The surface our binder covers is made of two neighbouring strands, a short loop, the start of the chain and a little helix, with aromatic rings lying among charged and polar groups. It belongs to a ferrous iron transporter FeoA-like domain-containing protein from unclassified Elusimicrobiota, and the sequence may be just one domain of that protein.

Target: MSLDQLKNGQSAVVFGYDPALAAERRERFEDIGLVVNTPIRRQSQAPLGDPVIFLVRGLRLCLRRKEARHIYVRPCD

The binder is a nanobody of 114 residues, with three variable loops, CDR1 to CDR3, carried on a framework.

Starting design: DVQLQESGGGLVQAGGSLRLSCAASGSIDSLEILGWWRQAPGKEREFVAKISNLRLTNLADSVKGRFTISIDSAENTLALQMNRLKPEDTAVYYCFAFTRNSYWGQGTQVTVSS

Backbone model:
């Protein structure tokens, strides 16, 4: 599934990305720690429903839904 | 490893419909992400629609309400139903699959005339 489809409180593991991403966008995901085999949990979202707030290695990560949909995850629970 | 072959492209008038199919060489149920990307002349390849092995779908905003993506496990095919086609939908449409690696089809041309 794509990361934007993860529900609040649900956990998953990153397993890939969309293939047609611009190189700078893929590098940005990697720089903020969204690499293959990274555990991630959806925590909440901003009051307007976007961006979405995730927990990654104990840190809060804010992603817009349009960005999150490029990231492939396998649900853990 | 996985070979993908698109079919169903062609020339259609604006407002018309086309159905694209993509055949996979192995079991389509073993693929975790399946989808369609498209590329118009002089533009980068852009996302159209994708479906997971959990049958969850994403569609690009520009095609929501007009395009439907589906998997036919019995036929071992991925399909894209394209309704209310516009000249802006003119592109080469590529079938895509991902599990551990990315796999692409060779593309099928869709041309929408006004």
């Amino acid at each position: 599934m794509s990361l934007d489809q993860l529900k609040n409180g649900q956990s998953a593991v990153v397993f890939g990305y969309d293939p047609a991403l611009a190189a700078e966008r893929r590098e940005r995901f990697e720089d903020i720690g969204l690499v293959v085999n990274t555990p991630i949990r959806r925590q909440s979202q901003a009051p307007l429903g976007d961006p979405v707030i995730f927990l990654v290695r104990g840190l809060r990560l804010c992603l817009r839904r349009k960005e999150a949909r490029h990231i492939y995850v396998r649900p853990c629970d | 490893d996985v070979q993908l072959q698109e079919s169903g492209g062609g020339l259609v008038q604006a407002g018309g419909s086309l159905r694209l199919s993509c055949a996979a060489s192995g079991s389509i149920d073993s693929l975790e992400i399946l989808g369609w990307w498209r590329q118009a002349p002089g533009k980068e390849r852009e996302f159209v629609a994708k479906i997971s092995n959990l049958r969850l779908t994403n569609l690009a905003d520009s095609v929501k309400g007009r395009f439907t993506i589906s998997i036919d496990s019995a036929e071992n095919t991925l399909a894209l139903q394209m309704n209310r086609l516009k000249p802006e939908d003119t592109a080469v449409y590529y079938c895509f699959a991902f599990t551990r690696n990315s796999y692409w089809g060779q593309g099928t041309q869709v041309t929408v005339s006004s």

Numbering runs sequentially along each chain and follows no antibody scheme. All structures and binding outcomes here are computed, and none has been measured. Each variant is made from and compared with the reference, the best design so far, which at first is the starting design.

## Variant 1: Thr99→Arg

Thr99, in the binder's CDR3, only grazes the target's Phe15 and Arg74. True or false: compared with the reference, Thr99→Arg changes predicted binding very little.

Result: False; predicted binding deteriorates. Arg99 finds no lasting partner, while binder Asn58 loses its hydrogen bond to target Ser2 and binder Phe98 loses contact with target Gly16. A positive charge near Arg74 may nudge the whole binder aside. Thr99 stays.

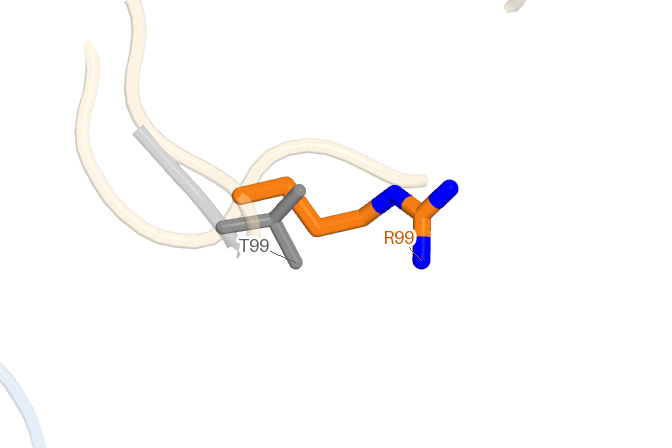
Thr99→Arg, with the old side chain gray and the new one orange; target residues, blue in close-ups, are too distant to be drawn here. Dashes in these pictures mark polar contacts in a single prediction; some don't hold up in repeat predictions, and the text doesn't count them.

## Variant 2: Phe98→Gly and Ser102→His

Both mutations fall in CDR3. Phe98 rests against the target's Phe15, Gly16 and Tyr72, whereas Ser102 has no regular partner. Which better describes this variant: a stronger binder than the reference, or a weaker one?

Result: A far weaker one, as predicted. No reliable bound arrangement emerges, so there are no new contacts to read. Removing a ring from an aromatic patch is a plausible cause, though the two mutations are not separated. Neither is kept.

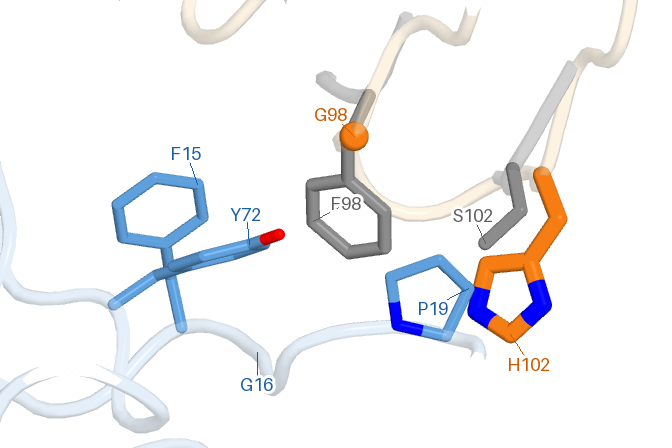
Phe98→Gly and Ser102→His, laid onto the reference pose beside target Phe15, Gly16, Pro19 and Tyr72.

## Variant 3: Glu32→Tyr

Glu32, in CDR1, lies against target Phe15 and forms a salt bridge with target Arg74. Does Glu32→Tyr improve, impair or maintain binding?

Result: It is predicted to impair it severely, and the binder cannot be placed with confidence. Tyrosine could in principle stack on Phe15, but it has no negative charge for Arg74, which suggests that the salt bridge matters. Glu32 stays.

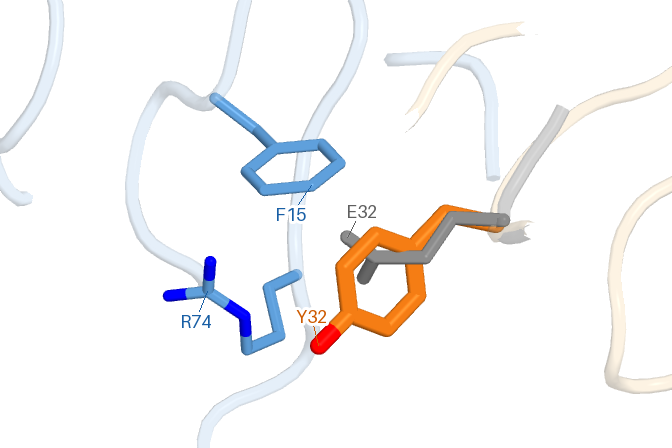
Glu32→Tyr, with target Phe15 and Arg74.

## Variant 4: Ser52→Val and Thr99→Ile

Ser52, in CDR2, just brushes target Met1, and binder Thr99 is similarly loose against target Phe15 and Arg74. True or false: these two hydrophobic replacements leave predicted binding about the same.

Result: False; computed binding deteriorates sharply, with no trustworthy complex. Such faint original contacts do not explain the loss, and we cannot assign it to either mutation. Both are dropped.

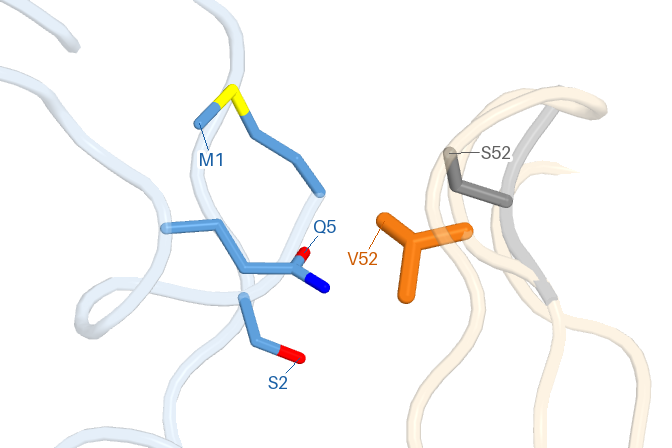
Ser52→Val, laid onto the reference pose near target Met1, Ser2 and Gln5.

## Variant 5: Asn58→His

Asn58, in CDR2, makes a hydrogen bond to target Ser2. Is the Asn58→His variant a stronger binder than the reference, or a weaker one?

Result: A stronger binder, by prediction. His58 gives up Ser2, hydrogen-bonds to target Asp4 and Gln5, and lies against Gln5 and Arg69. Histidine can donate and accept hydrogen bonds while offering a flat ring for packing, which probably suits this polar, helical corner. This variant becomes the reference.

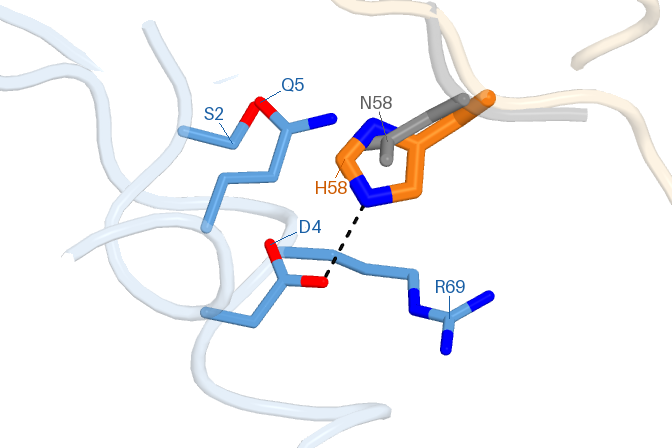
Asn58→His, with target Ser2, Asp4, Gln5 and Arg69.

## Variant 6: Ile33→Pro and Ser52→Glu

In the new reference, Ile33 of CDR1 nestles among target Met1, Phe15 and Tyr72, and binder Ser52 still only skims Met1. Would you estimate that this pair improves, impairs or maintains binding?

Result: It greatly impairs modelled binding, leaving the binder's position uncertain. Proline may distort CDR1, or glutamate may bring a charge too close to a hydrophobic patch. The reference stands.

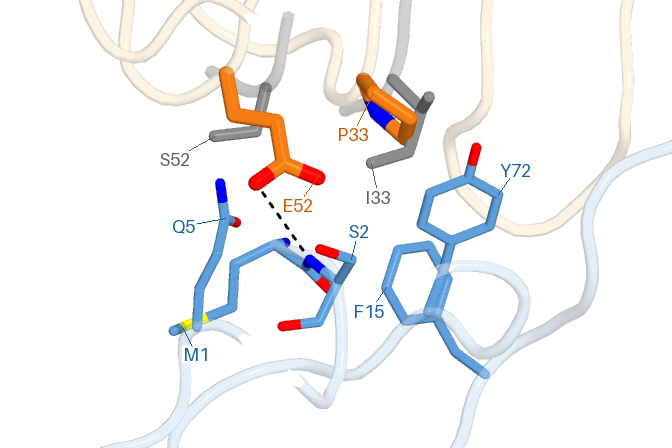
Ile33→Pro and Ser52→Glu, with target Met1, Ser2, Gln5, Phe15 and Tyr72.

## Variant 7: Leu56→Pro

Leu56, in CDR2, leans on target Met1 and Gln5. True or false: Leu56→Pro makes little difference to predicted binding.

Result: False; predicted binding falls steeply, and no dependable fit is found. Proline shortens the side chain and restricts the backbone, which might also disturb the backbone hydrogen bond from neighbouring Thr57 to target Gln5. Leu56 is retained.

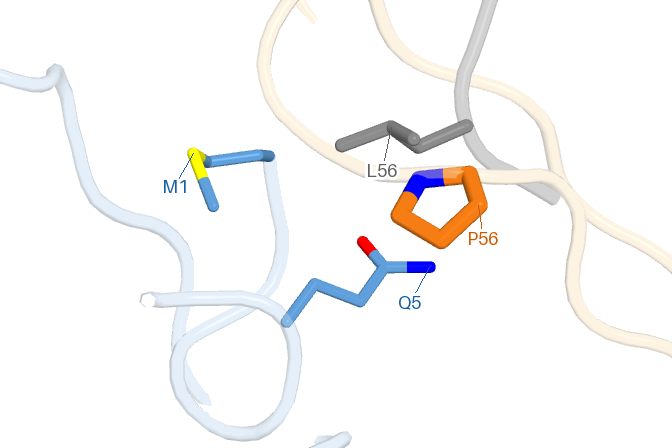
Leu56→Pro, laid onto the reference pose beside target Met1 and Gln5.

## Variant 8: Ile33→Lys

Binder Ile33, in contact with target Met1, Phe15 and Tyr72, now changes alone. Which describes Ile33→Lys better: a stronger binder or a weaker one?

Result: A much weaker one, according to the computation, with no settled place on the target. Burying lysine's charge among a methionine and two aromatic rings would cost it its surrounding water, a likely reason for the loss. The mutation is discarded.

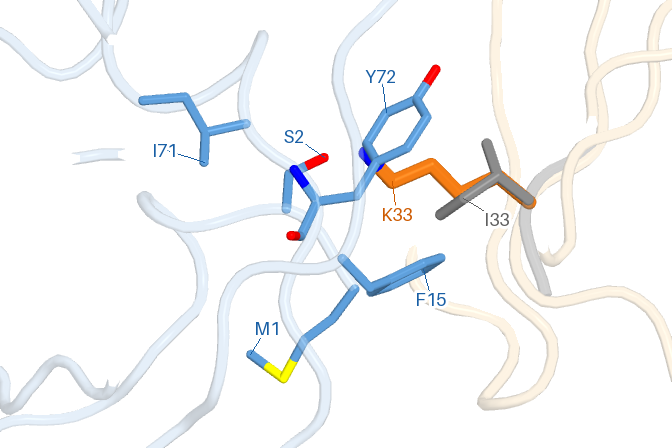
Ile33→Lys, laid onto the reference pose among target Met1, Ser2, Phe15, Ile71 and Tyr72.

## Variant 9: Glu32→Tyr and Ile33→Phe

These CDR1 neighbours share target Phe15. Glu32 also pairs with target Arg74, and Ile33 reaches target Met1 and Tyr72. Do two aromatic replacements improve, impair or maintain binding?

Result: They are expected to impair it badly, and no convincing complex forms. Glu32→Tyr alone has a large cost in the starting design, so we learn little about phenylalanine at position 33. Neither goes forward.

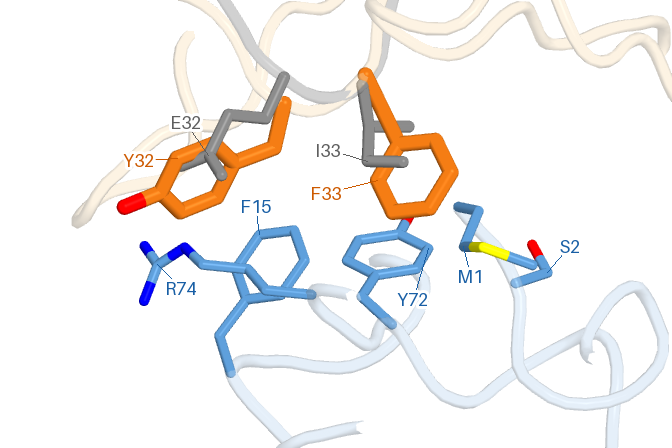
Glu32→Tyr and Ile33→Phe, laid onto the reference pose with target Met1, Ser2, Phe15, Tyr72 and Arg74.

## Variant 10: Leu56→Gln and Phe98→Trp

Binder Leu56 covers target Met1 and Gln5, while binder Phe98 covers target Phe15, Gly16 and Tyr72. True or false: together these mutations hardly alter predicted binding.

Result: False; predicted binding is far poorer, and the docking is unreliable. Glutamine may weaken the hydrophobic contact with Met1, or tryptophan may be too bulky for its spot. The reference is unchanged.

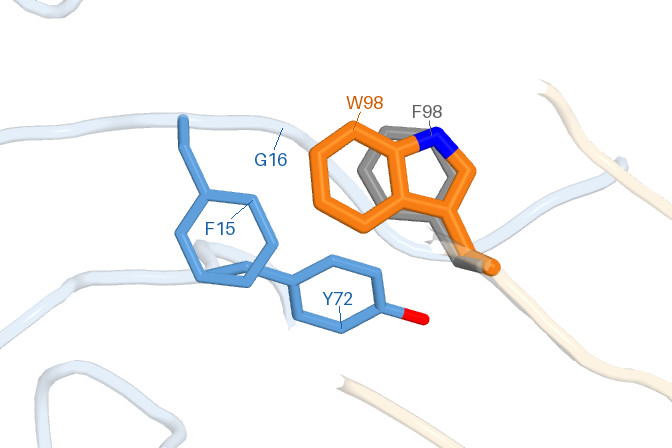
Phe98→Trp, laid onto the reference pose against target Phe15, Gly16 and Tyr72.

## Variant 11: Phe96→Leu

Phe96, in CDR3, sits against target Pro19, as do the binder's framework residues Trp37 and Trp104. Is Phe96→Leu a stronger or a weaker binder than the reference?

Result: A far weaker one in the prediction, without a well-defined pose. Leucine is still hydrophobic, so the loss suggests that Pro19 needs the reach or flat face of an aromatic ring, a common partner for proline. Phe96 remains.

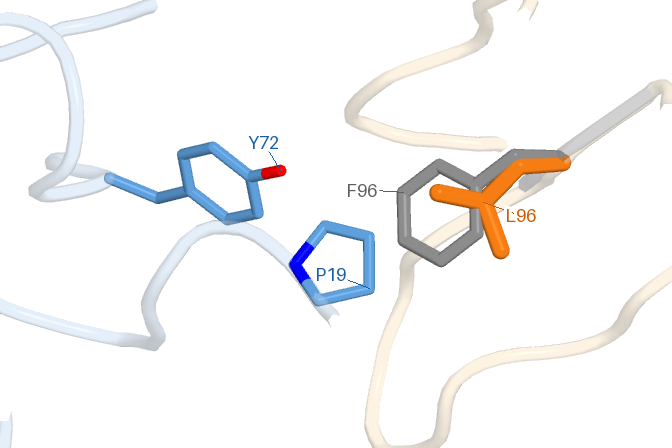
Phe96→Leu, laid onto the reference pose near target Pro19 and Tyr72.

## Variant 12: Ile33→Asn

We return to binder Ile33 and its target partners Met1, Phe15 and Tyr72. Does the uncharged asparagine improve, impair or maintain binding?

Result: It heavily impairs computed binding, and no new contacts can be trusted. Taken with lysine, this suggests that losing the hydrophobic side chain is costly even when no charge is added. Ile33 stays.

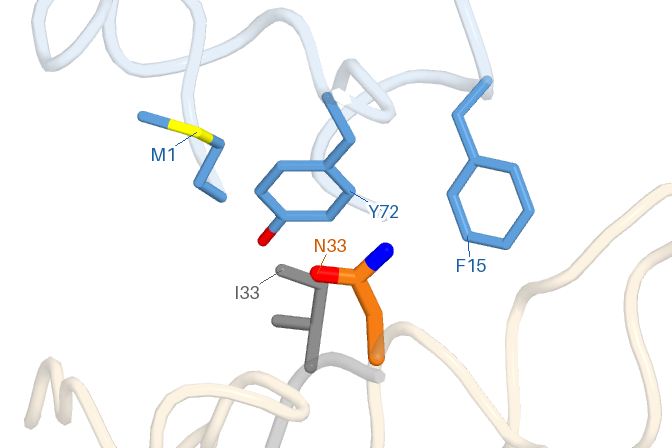
Ile33→Asn, with target Met1, Phe15 and Tyr72.

## Variant 13: Lys50→Arg and Phe98→Val

Lys50, in CDR2, forms a salt bridge with target Asp18 and hydrogen bonds to target Ser2 and the backbone of Arg69. Binder Phe98 meets target Phe15, Gly16 and Tyr72. True or false: this pair changes predicted binding very little.

Result: False; predicted binding deteriorates greatly, and the binder has no clear placement. Arginine keeps the charge but may not fit lysine's bonding geometry, and valine may be too short to reach the rings. Either could be responsible, and both are dropped.

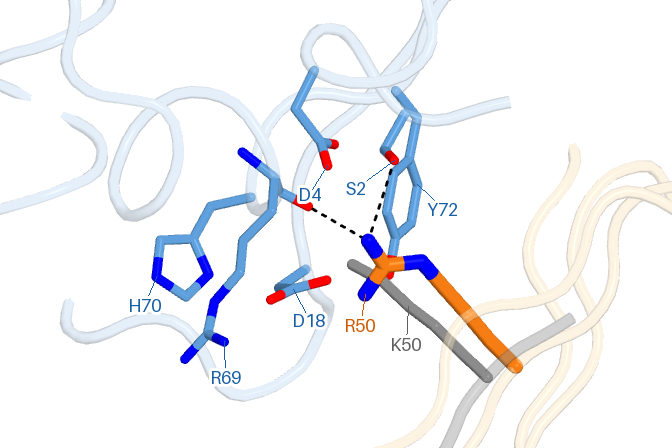
Lys50→Arg, with target Ser2, Asp4, Asp18, Arg69, His70 and Tyr72.

## Variant 14: Glu32→Tyr

This mutation now meets a binder carrying His58, in which Glu32 still touches target Phe15 and pairs with target Arg74. Is the variant a stronger binder than this reference, or a weaker one?

Result: Again a far weaker one by prediction, with no credible bound pose. His58 apparently cannot make up for the missing salt bridge. Glu32 is kept.

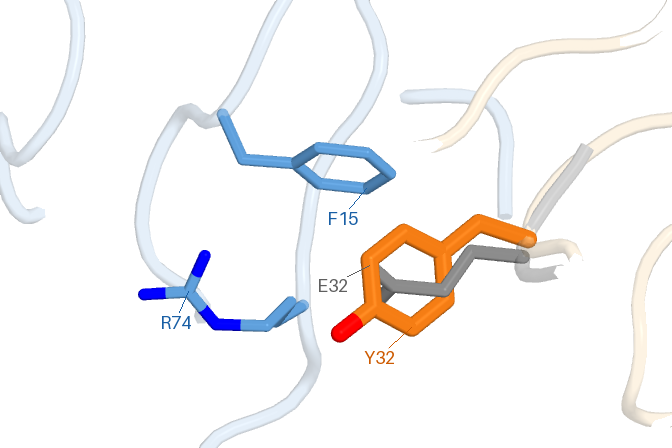
Glu32→Tyr, beside target Phe15 and Arg74.

## Variant 15: Leu54→Gln and Phe98→Met

Leu54, in CDR2, rests on target Met1 and Pro75, and binder Phe98 on target Phe15, Gly16 and Tyr72. Would you expect this pair to improve, impair or maintain binding?

Result: It is predicted to improve it. Gln54 trades leucine's packing for a hydrogen bond to the backbone of Met1. Met98 keeps Phe15 and Tyr72 but leaves Gly16, and binder Lys50 now also lies against Tyr72. Long, flexible methionine may mould itself to the rings while glutamine secures the start of the target chain, but neither can be credited alone. Both enter the reference.

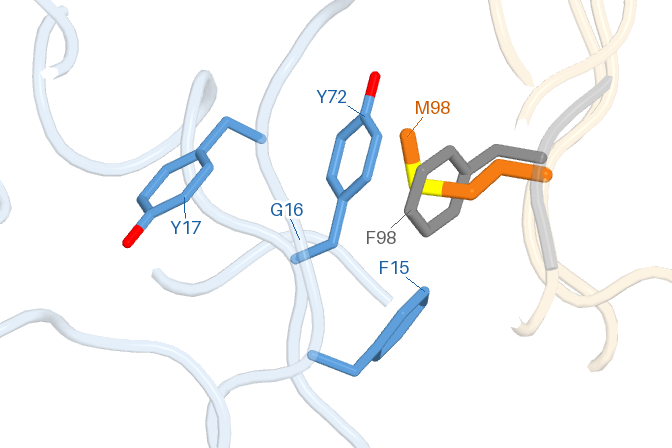
Phe98→Met, with target Phe15, Gly16, Tyr17 and Tyr72.

## Variant 16: Ile33→Asn

With Gln54 and Met98 in place, binder Ile33 still contacts target Met1, Phe15 and Tyr72. True or false: in this setting, Ile33→Asn scarcely changes predicted binding.

Result: False; modelled binding again drops steeply, and the complex is left in doubt. The need for a hydrophobic side chain here seems to persist, and Ile33 is retained.

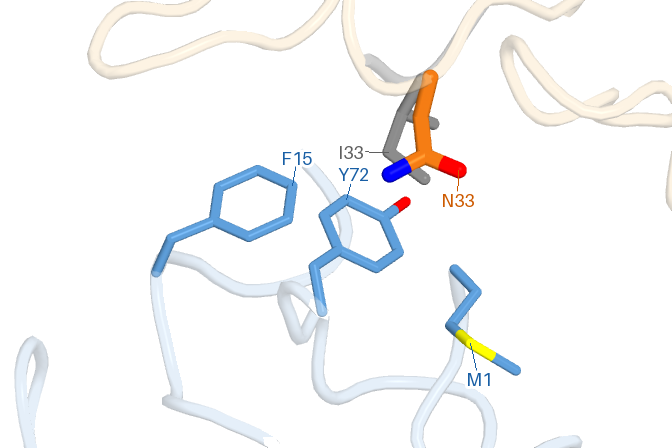
Ile33→Asn, laid onto the reference pose among target Met1, Phe15 and Tyr72.

## What does this target want?

The best design is variant 15, which carries Leu54→Gln, Asn58→His and Phe98→Met. It is predicted to bind far better than the starting design, and its interface is modelled with confidence.

Final design: DVQLQESGGGLVQAGGSLRLSCAASGSIDSLEILGWWRQAPGKEREFVAKISNQRLTHLADSVKGRFTISIDSAENTLALQMNRLKPEDTAVYYCFAMTRNSYWGQGTQVTVSS

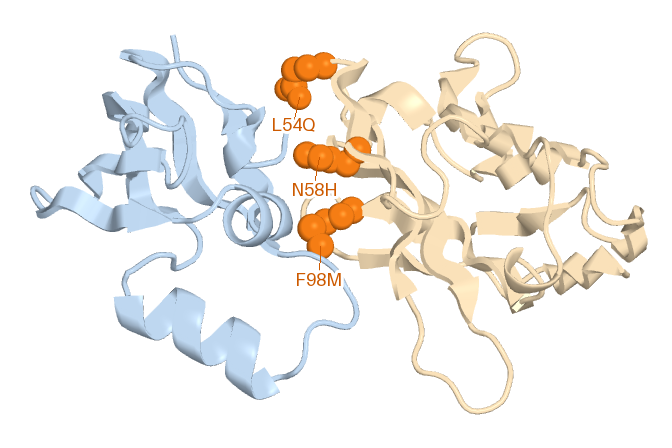
The whole final complex, with the target pale blue, the binder pale orange and the side chains that differ from the start as orange spheres.

The predictions favor hydrophobic cover for the target's Phe15 and Tyr72, supplied by binder Met98 and by Ile33, which also reaches target Met1. They favor aromatic rings around target Pro19, from binder Phe96 alongside the untested Trp37 and Trp104. Opposite charges flank this core: binder Glu32 pairs with target Arg74, and binder Lys50 with target Asp18.

Along the start of the target chain, the favored CDR2 mixes packing with hydrogen bonds. Binder Ser52 and Leu56 lie against target Met1, and Gln54 bonds to its backbone. The backbone of binder Thr57 holds target Gln5, while His58 engages target Asp4, Gln5 and Arg69.

In the binder, the predictions argue against a polar or charged side chain at 33, tyrosine in place of the acid at 32, proline at 56, leucine at 96 and arginine at 99. Glycine, valine and tryptophan at 98 appear only in losing pairs, so the case against them is less certain, as is the case for methionine on its own.